Designing a minibinder against a Gemmata recombinase

The target was a recombinase from Gemmata, possibly a single domain of it: MRLHQQTEWEALGLMCELSKEAKARIGTGTVKMAGDDANYKSMKDEEFFNFFAGILNHAQKRILRIQEDRGIKGRARRKANPISLRDGVVQLLKKHGRLNVKQIADLMISELNFDTESTGERWKRSVYQGGIVPLLKSFKIKKDSDRHYFVD

The starting binder: SLKEELIETLKDMGKDVDEVEEGAEKLKDIALEFFRRAGFDVDAEALKDQIFILLAEYLLDDPDAFEEILDYVRRQ

The two are predicted to dock like this:
């Protein structure tokens, strides 16, 4: 196919489209539940197609759930945090010295009263991408060999 | 590259890069068999890189979802 894969989700989408095409070439079949332990190399084509589609459908369901959560929370829960992510990271590093991503993310909630709808891992990533990375790129903070951050 | 940036992000976030590499290799092998049966010729190294990117995004956003997918893939 002529589609270029520019993002991580585009690669999964391409495999899903090719799975549908392969299923049509081999014969009629329906998507079946994933979870069998069978050796995929020994499967007949229709069985393999259903096994592979099961993997992709399982992955797509998890991706769609993540995207739905982000969309709903973004529209329905517009809360102002007390300061920006970047300012919060700098304040914590000035106060506490060297901190890793988890410590920064936790302290933004407990000490700076950030109100987040995200889970712990998604919140950590938000702090990393929205606070730490821009501060590193602007040279306002540095990273040591143990992946702790600090104001220089 | 995007893959190299994601590797650094995984390390900064305390994630196991080798686990993502292993999962990408296994899922790539399954996907290559799919493409072979469908009559498509696919660059295996490029496919693995795209699957790595996908799995890395899963691990960064939802580790439980990542583990479920890896458990399914590993069970052949």
């Amino acid at each position: 196919m002529r589609l270029h894969q520019q993002t991580e989700w585009e690669a999964l989408g391409l495999m899903c489209e090719l799975s549908k095409e392969a299923k049509a070439r081999i014969g009629t079949g329906t998507v079946k539940m994933a979870g069998d332990d069978a050796n995929y190399k020994s499967m007949k084509d229709e069985e393999f197609f259903n096994f592979f589609a099961g993997i992709l459908n399982h992955a797509q369901k998890r991706i769609l759930r993540i995207q739905e959560d982000r969309g709903i929370k973004g529209r329905a829960r517009r809360k102002a945090n007390p300061i920006s992510l970047r300012d919060g990271v700098v304040q914590l590093l000035k106060k506490h010295g060297r901190l890793n991503v988890k410590q920064i993310a936790d302290l933004m909630i407990s000490e700076l009263n950030f109100d987040t709808e995200s889970t712990g891992e998604r919140w950590k990533r938000s702090v990393y991408q929205g606070g730490i990375v821009p501060l590193l790129k602007s040279f306002k903070i540095k990273k040591d060999s143990d992946r702790h951050y600090f104001v220089d | 590259s995007l893959k190299e940036e994601l590797i650094e992000t995984l390390k900064d976030m305390g994630k196991d890069v080798d686990e993502v590499e292993e999962g990408a290799e296994k899922l790539k092998d399954i996907a290559l068999e799919f493409f072979r049966r469908a009559g498509f010729d696919v660059d295996a190294e490029a496919l693995k890189d795209q699957i790595f990117i996908l799995l890395a995004e899963y691990l960064l956003d939802d580790p439980d979802a990542f583990e479920e997918i890896l458990d399914y893939v590993r069970r052949q």

All structures and binding changes here were computed by a predictive model, and none was measured.

1. The first step was L54M + Y58R. Binder Leu54 packed against target Leu12, while Tyr58 had no stable partner. Predicted binding was essentially unchanged, and the starting design remained the incumbent. Met54 lost the contact and Arg58 reached target Ile63, possibly an even trade.

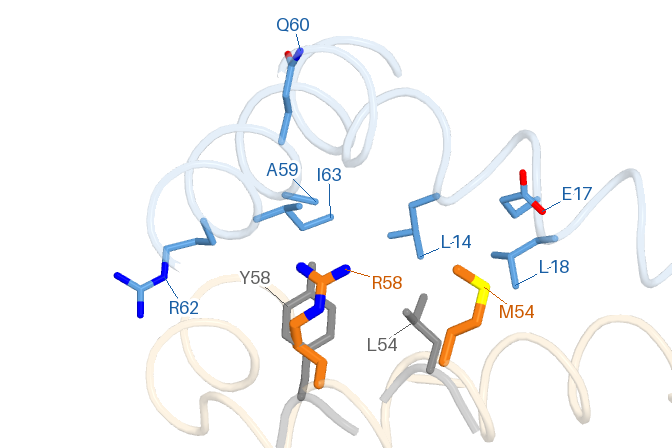
L54M + Y58R near target Leu18, Ala59 and Ile63, with old side chains gray, new ones orange and target residues blue. Only one of the repeated predictions is pictured each time, with dashes for its possible hydrogen bonds; a bond that most other predictions lack is treated as absent in the text.

2. Next came D62S + P63I + Y72D. Binder Asp62 grazed target Arg122, Pro63 rested on target Glu121, and Tyr72 lay against target Phe51. The variant ranked worse, and the model could not place it reliably. Putting a carboxylate where an aromatic ring had met phenylalanine was one plausible cost.

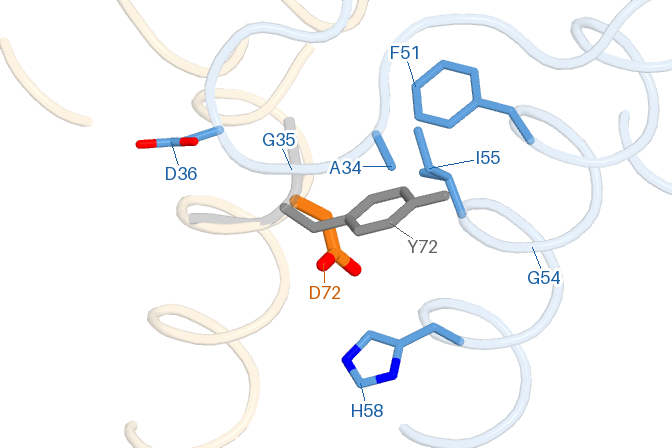
Y72D beside target Phe51, Ile55 and His58.

3. In M13Y + R37F + D64R, the best-connected residue replaced was Met13, nestled among target Val101, Lys124, Arg125 and Tyr128. Arg37 formed a salt bridge with target Asp45, and Asp64 had no lasting contact. Predicted affinity fell, and the binding mode became uncertain. Losing the salt bridge or burying a tyrosine hydroxyl could have been responsible.

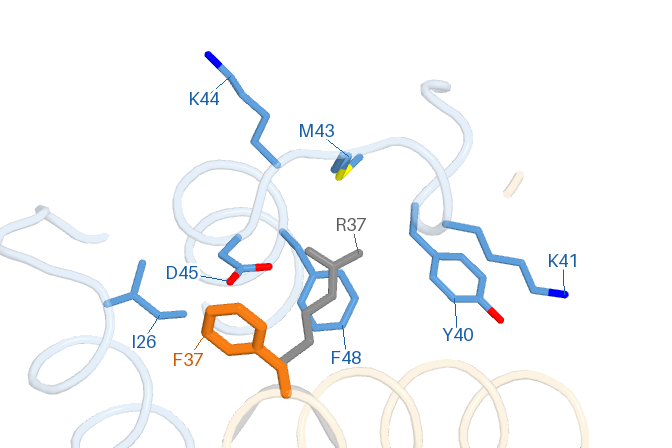
R37F near target Tyr40, Asp45 and Phe48, with the designs superimposed.

4. L27Q + D29V altered the binder's second helix, where Leu27 brushed target Ile55 and Asp29 had no regular partner. It scored level with the incumbent and was not kept. Gln27 made no consistent contact, Val29 skimmed target Tyr40, and binder Arg37 gained a hydrogen bond to that tyrosine's backbone. Both positions seemed peripheral in this pose.

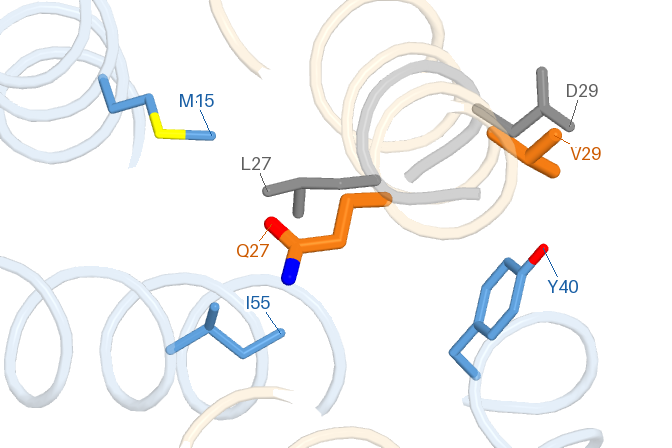
L27Q + D29V with target Met15, Tyr40 and Ile55.

5. L27K + L54I replaced two leucines, the first just reaching target Ile55 and the second packed on target Leu12. The pair scored below the incumbent, with no dependable model of the complex. A charge near the hydrophobic surface may have been unwelcome, but the two effects could not be separated.

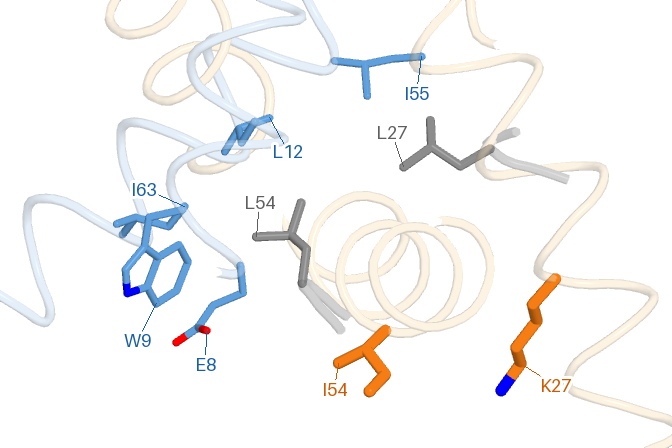
L27K + L54I near target Leu12 and Ile55, with the designs superimposed.

6. M13V + E57N changed both the methionine lying between target Val101 and Tyr128 and the glutamate paired with target Arg125. Predicted binding was reduced, and no convincing pose emerged. Valine probably lacked methionine's reach, and neutral asparagine could not form the salt bridge.

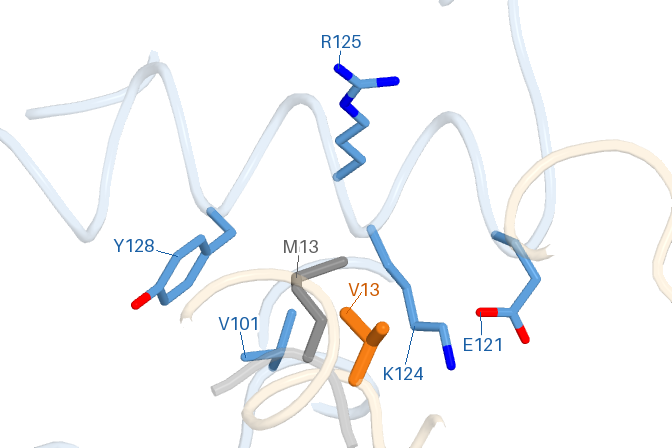
M13V among target Val101, Lys124, Arg125 and Tyr128.

7. The step L6R + F34R + L54I replaced Leu6, which had no stable contact, Phe34, which lay on target Phe48 and Phe49, and Leu54, which touched target Leu12. Predicted affinity rose sharply, and the variant became the incumbent. The binder shifted. Arg34 still packed on both rings and added a salt bridge to target Asp45, while Ile54 touched target Leu12, Leu56 and Ala59. Binder Phe35, Ala38 and Leu47 gained packing too, although Arg6 sat near the like charge of target Arg125. Arginine's long stem and charged tip appeared to suit an aromatic patch bordered by an acid, but no substitution could be credited alone.

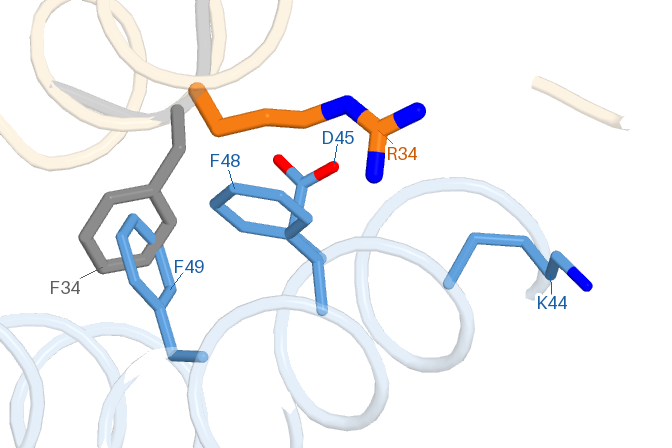
F34R with target Asp45, Phe48 and Phe49, with the designs superimposed.

8. I30R + E57R introduced two arginines. Ile30 had packed on target Phe48, and Glu57 had touched target Ile63 while pairing with Arg125. The design ranked worse. Arg30 kept its packing, and Arg57 stayed on Ile63 but swapped its ionic partner for target Glu8. Together with E57N, this suggested that an acid was the better match for the basic patch.

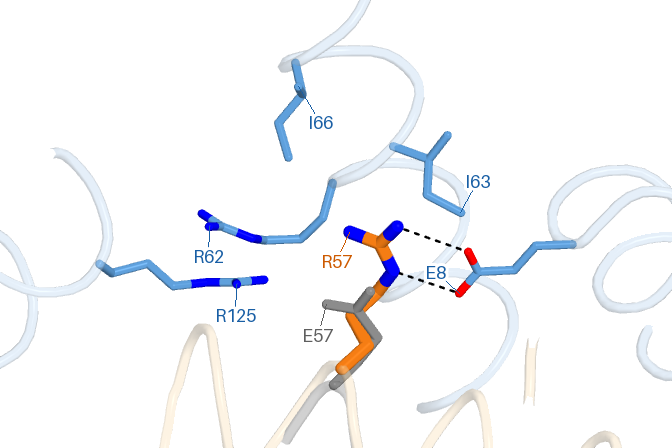
E57R near target Glu8, Arg62, Ile63 and Arg125.

9. In E5Q + F40M + Q50N, the outgoing Glu5 grazed target His4, Phe40 covered target Leu18, Glu21, Ala22 and Arg25, and Gln50 met target Ala11 and Leu12. The result scored far below the incumbent. Gln5 had no regular partner, Met40 kept the same neighbours, and Asn50 moved to target Met15. Binder Phe35 lost target Met15 and Ser19, and Ala38 lost target Ile26. Looser packing may have contributed, though the contacts did not fully explain so large a drop.

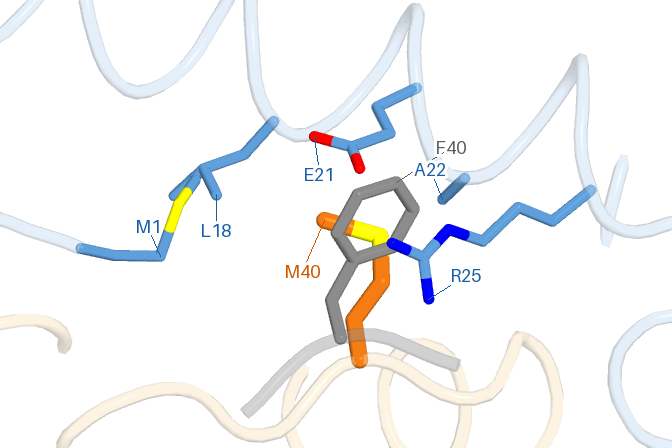
F40M against target Leu18, Glu21, Ala22 and Arg25.

10. R6L + K11R + M13I reworked the first helix. Arg6 and Lys11 lay near the like charges of target Arg125 and Arg147, respectively, and Met13 filled its site beside target Tyr128, with a backbone hydrogen bond to Lys124. Predicted binding was greatly reduced. The helix moved, taking Leu6 to target Ile72, Arg11 to target Ser126 and Gln129, and Ile13 to target Ala76. Binder Glu8 lost its salt bridges to target Lys143 and Arg147. As with valine, a side chain branching close to the backbone may have fitted position 13 poorly.

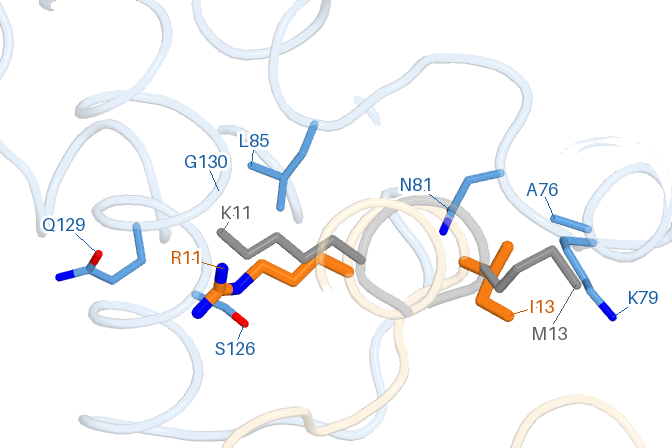
K11R + M13I with target Ala76, Ser126 and Gln129, with the designs superimposed.

11. L2S + M13F + R34H involved Leu2, which contacted target Glu8, Met13 in its site by target Val101, and Arg34, which bridged target Asp45 and the two phenylalanines. Predicted affinity held about steady, so the incumbent stayed. Ser2 hydrogen-bonded to target Glu8, Phe13 kept methionine's packing partners, and His34 retained the packing while hydrogen-bonding to Asp45. The replacements apparently did much the same jobs.

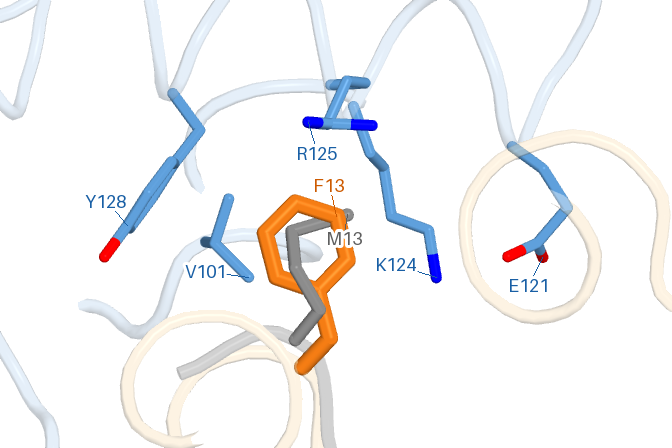
M13F among target Val101, Lys124, Arg125 and Tyr128.

12. T9R + A38I enlarged two side chains. Thr9 had rested on target Tyr128, while Ala38 fitted against target Ala22, Ile26 and Phe49, its backbone hydrogen-bonded to Arg25. The variant ranked far worse and could not be positioned with confidence. Isoleucine may have overfilled a tight space, and arginine would have added positive charge near an already basic surface.

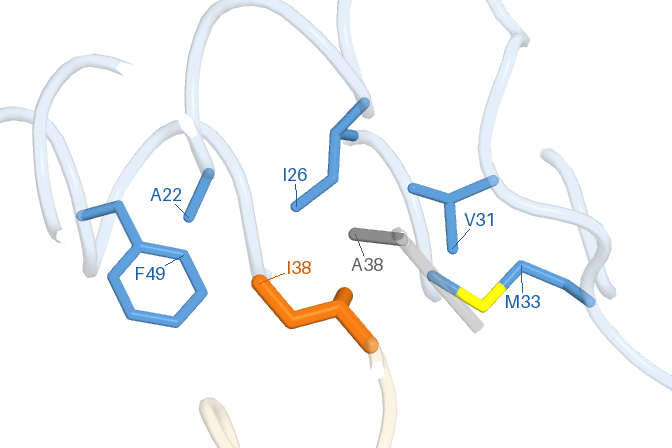
A38I beside target Ala22, Ile26 and Phe49.

13. With L60W + P63R, the contacts at stake were Leu60 on target Arg125 and Pro63 on target Glu121. Predicted affinity fell. Trp60 stayed on Arg125, but Arg63 found no lasting partner, and binder Met13 lost target Val101. Both proline replacements had come in poorer variants, hinting that its rigidity helped at the start of the fourth helix.

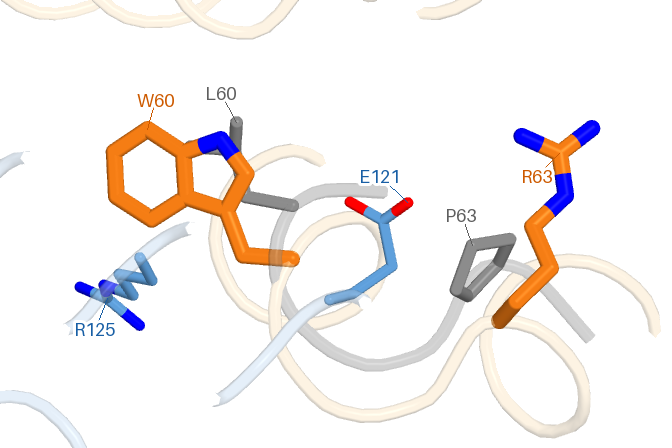
L60W + P63R next to target Glu121 and Arg125.

14. R34V + D61Y replaced two charged residues: Arg34, paired with target Asp45 above Phe48 and Phe49, and Asp61, paired with target Arg62 and Arg125. It scored far below the incumbent, leaving the pose unresolved. Neither replacement could form a salt bridge, which likely weakened two separate anchors at once.

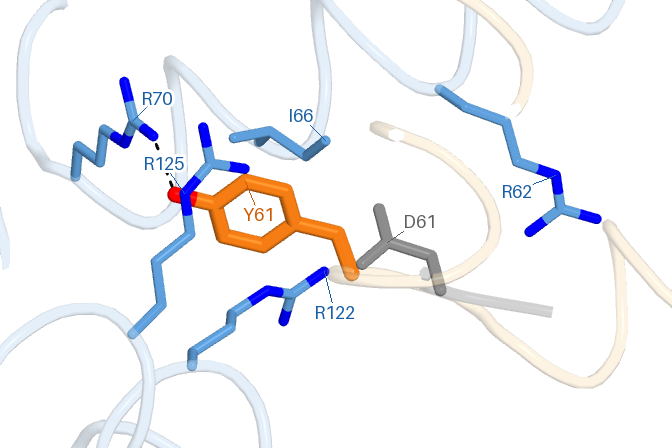
D61Y near target Arg62, Arg122 and Arg125.

15. I30L + I53N exchanged two isoleucines, Ile30 on target Phe48 and Ile53 at the very edge of target Glu8. Predicted binding was improved, making this the incumbent. The new residues kept the same partners, so the benefit seemed indirect. Binder Gln50 gained a hydrogen bond to the backbone of target Ala11, Glu57 a salt bridge to target Arg62, and Tyr58 a hydrogen bond to target His58. Binder Arg6 also no longer sat close to target Arg125.

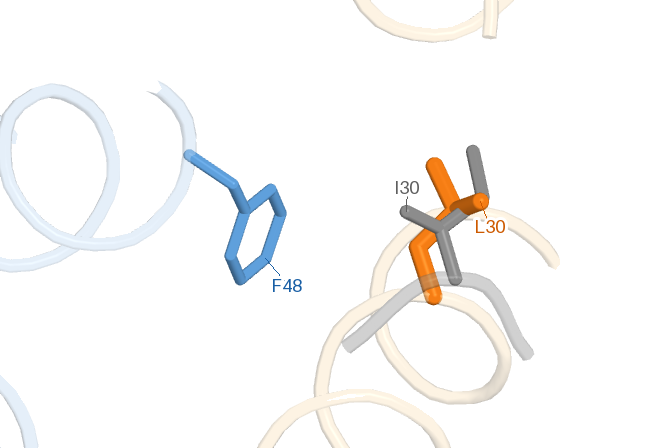
I30L against target Phe48.

16. F35Y + A38S + L47R made three nonpolar residues more polar. Phe35 was surrounded by target Met15, Leu18, Ser19, Ala22, Phe49 and Phe52, Ala38 sat on target Ala22 and Ile26, and Leu47 on target Met15 and Phe52. The variant ranked far worse, and the pose moved. Tyr35 hydrogen-bonded to target Ser19 and the Met15 backbone, but Ser38 only skimmed its neighbours, Arg47 lost Phe52, and the hydrogen bonds from binder Gln50 and Tyr58 vanished. The new polar contacts probably could not repay the disturbed hydrophobic packing.

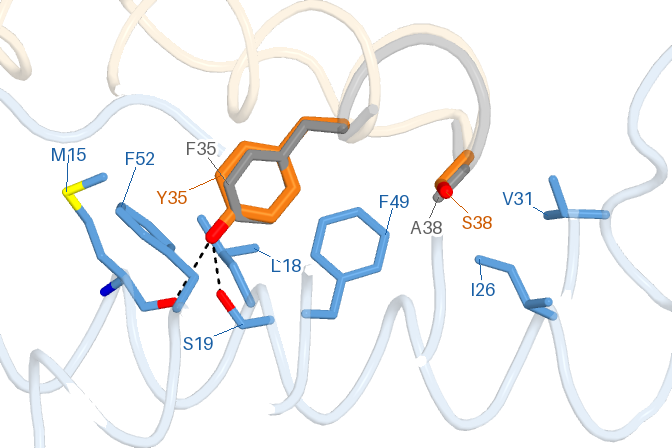
F35Y + A38S with target Met15, Ser19, Ile26 and Phe49.

The best design came from step 15 and carried L6R + I30L + F34R + I53N + L54I. It ranked far better than the start, with a confidently predicted interface: SLKEERIETLKDMGKDVDEVEEGAEKLKDLALERFRRAGFDVDAEALKDQIFNILAEYLLDDPDAFEEILDYVRRQ

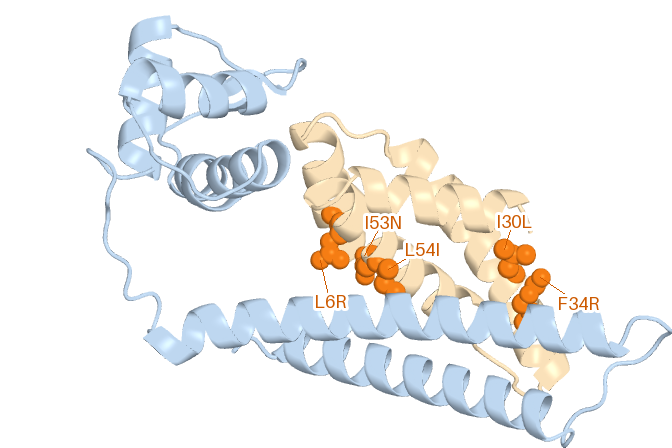
The final complex, with the target pale blue, the binder pale orange and the substituted side chains as orange spheres.

The predictions favored a hydrophobic center flanked by complementary charges, although every substitution was tested in combination. Binder Leu30, Phe35, Phe40, Leu47 and Ile54 covered the target surface formed by Leu12, Met15, Leu18, Phe48, Phe49 and Phe52, with a small alanine at binder position 38 and Tyr72 on target Phe51. Position 13 suited methionine or phenylalanine beside target Val101 and Tyr128. Position 34 suited arginine or histidine, able both to pack and to engage target Asp45, which also paired with binder Arg37.

The target's basic patches favored acids: binder Glu8 and Asp12 facing Lys143 and Arg147, and binder Glu57 and Asp61 facing Arg62 and Arg125. The predictions argued against removing the acids at 57 and 61, replacing Pro63, putting valine, isoleucine or tyrosine at 13, enlarging Ala38, or adding polar groups to the hydrophobic center.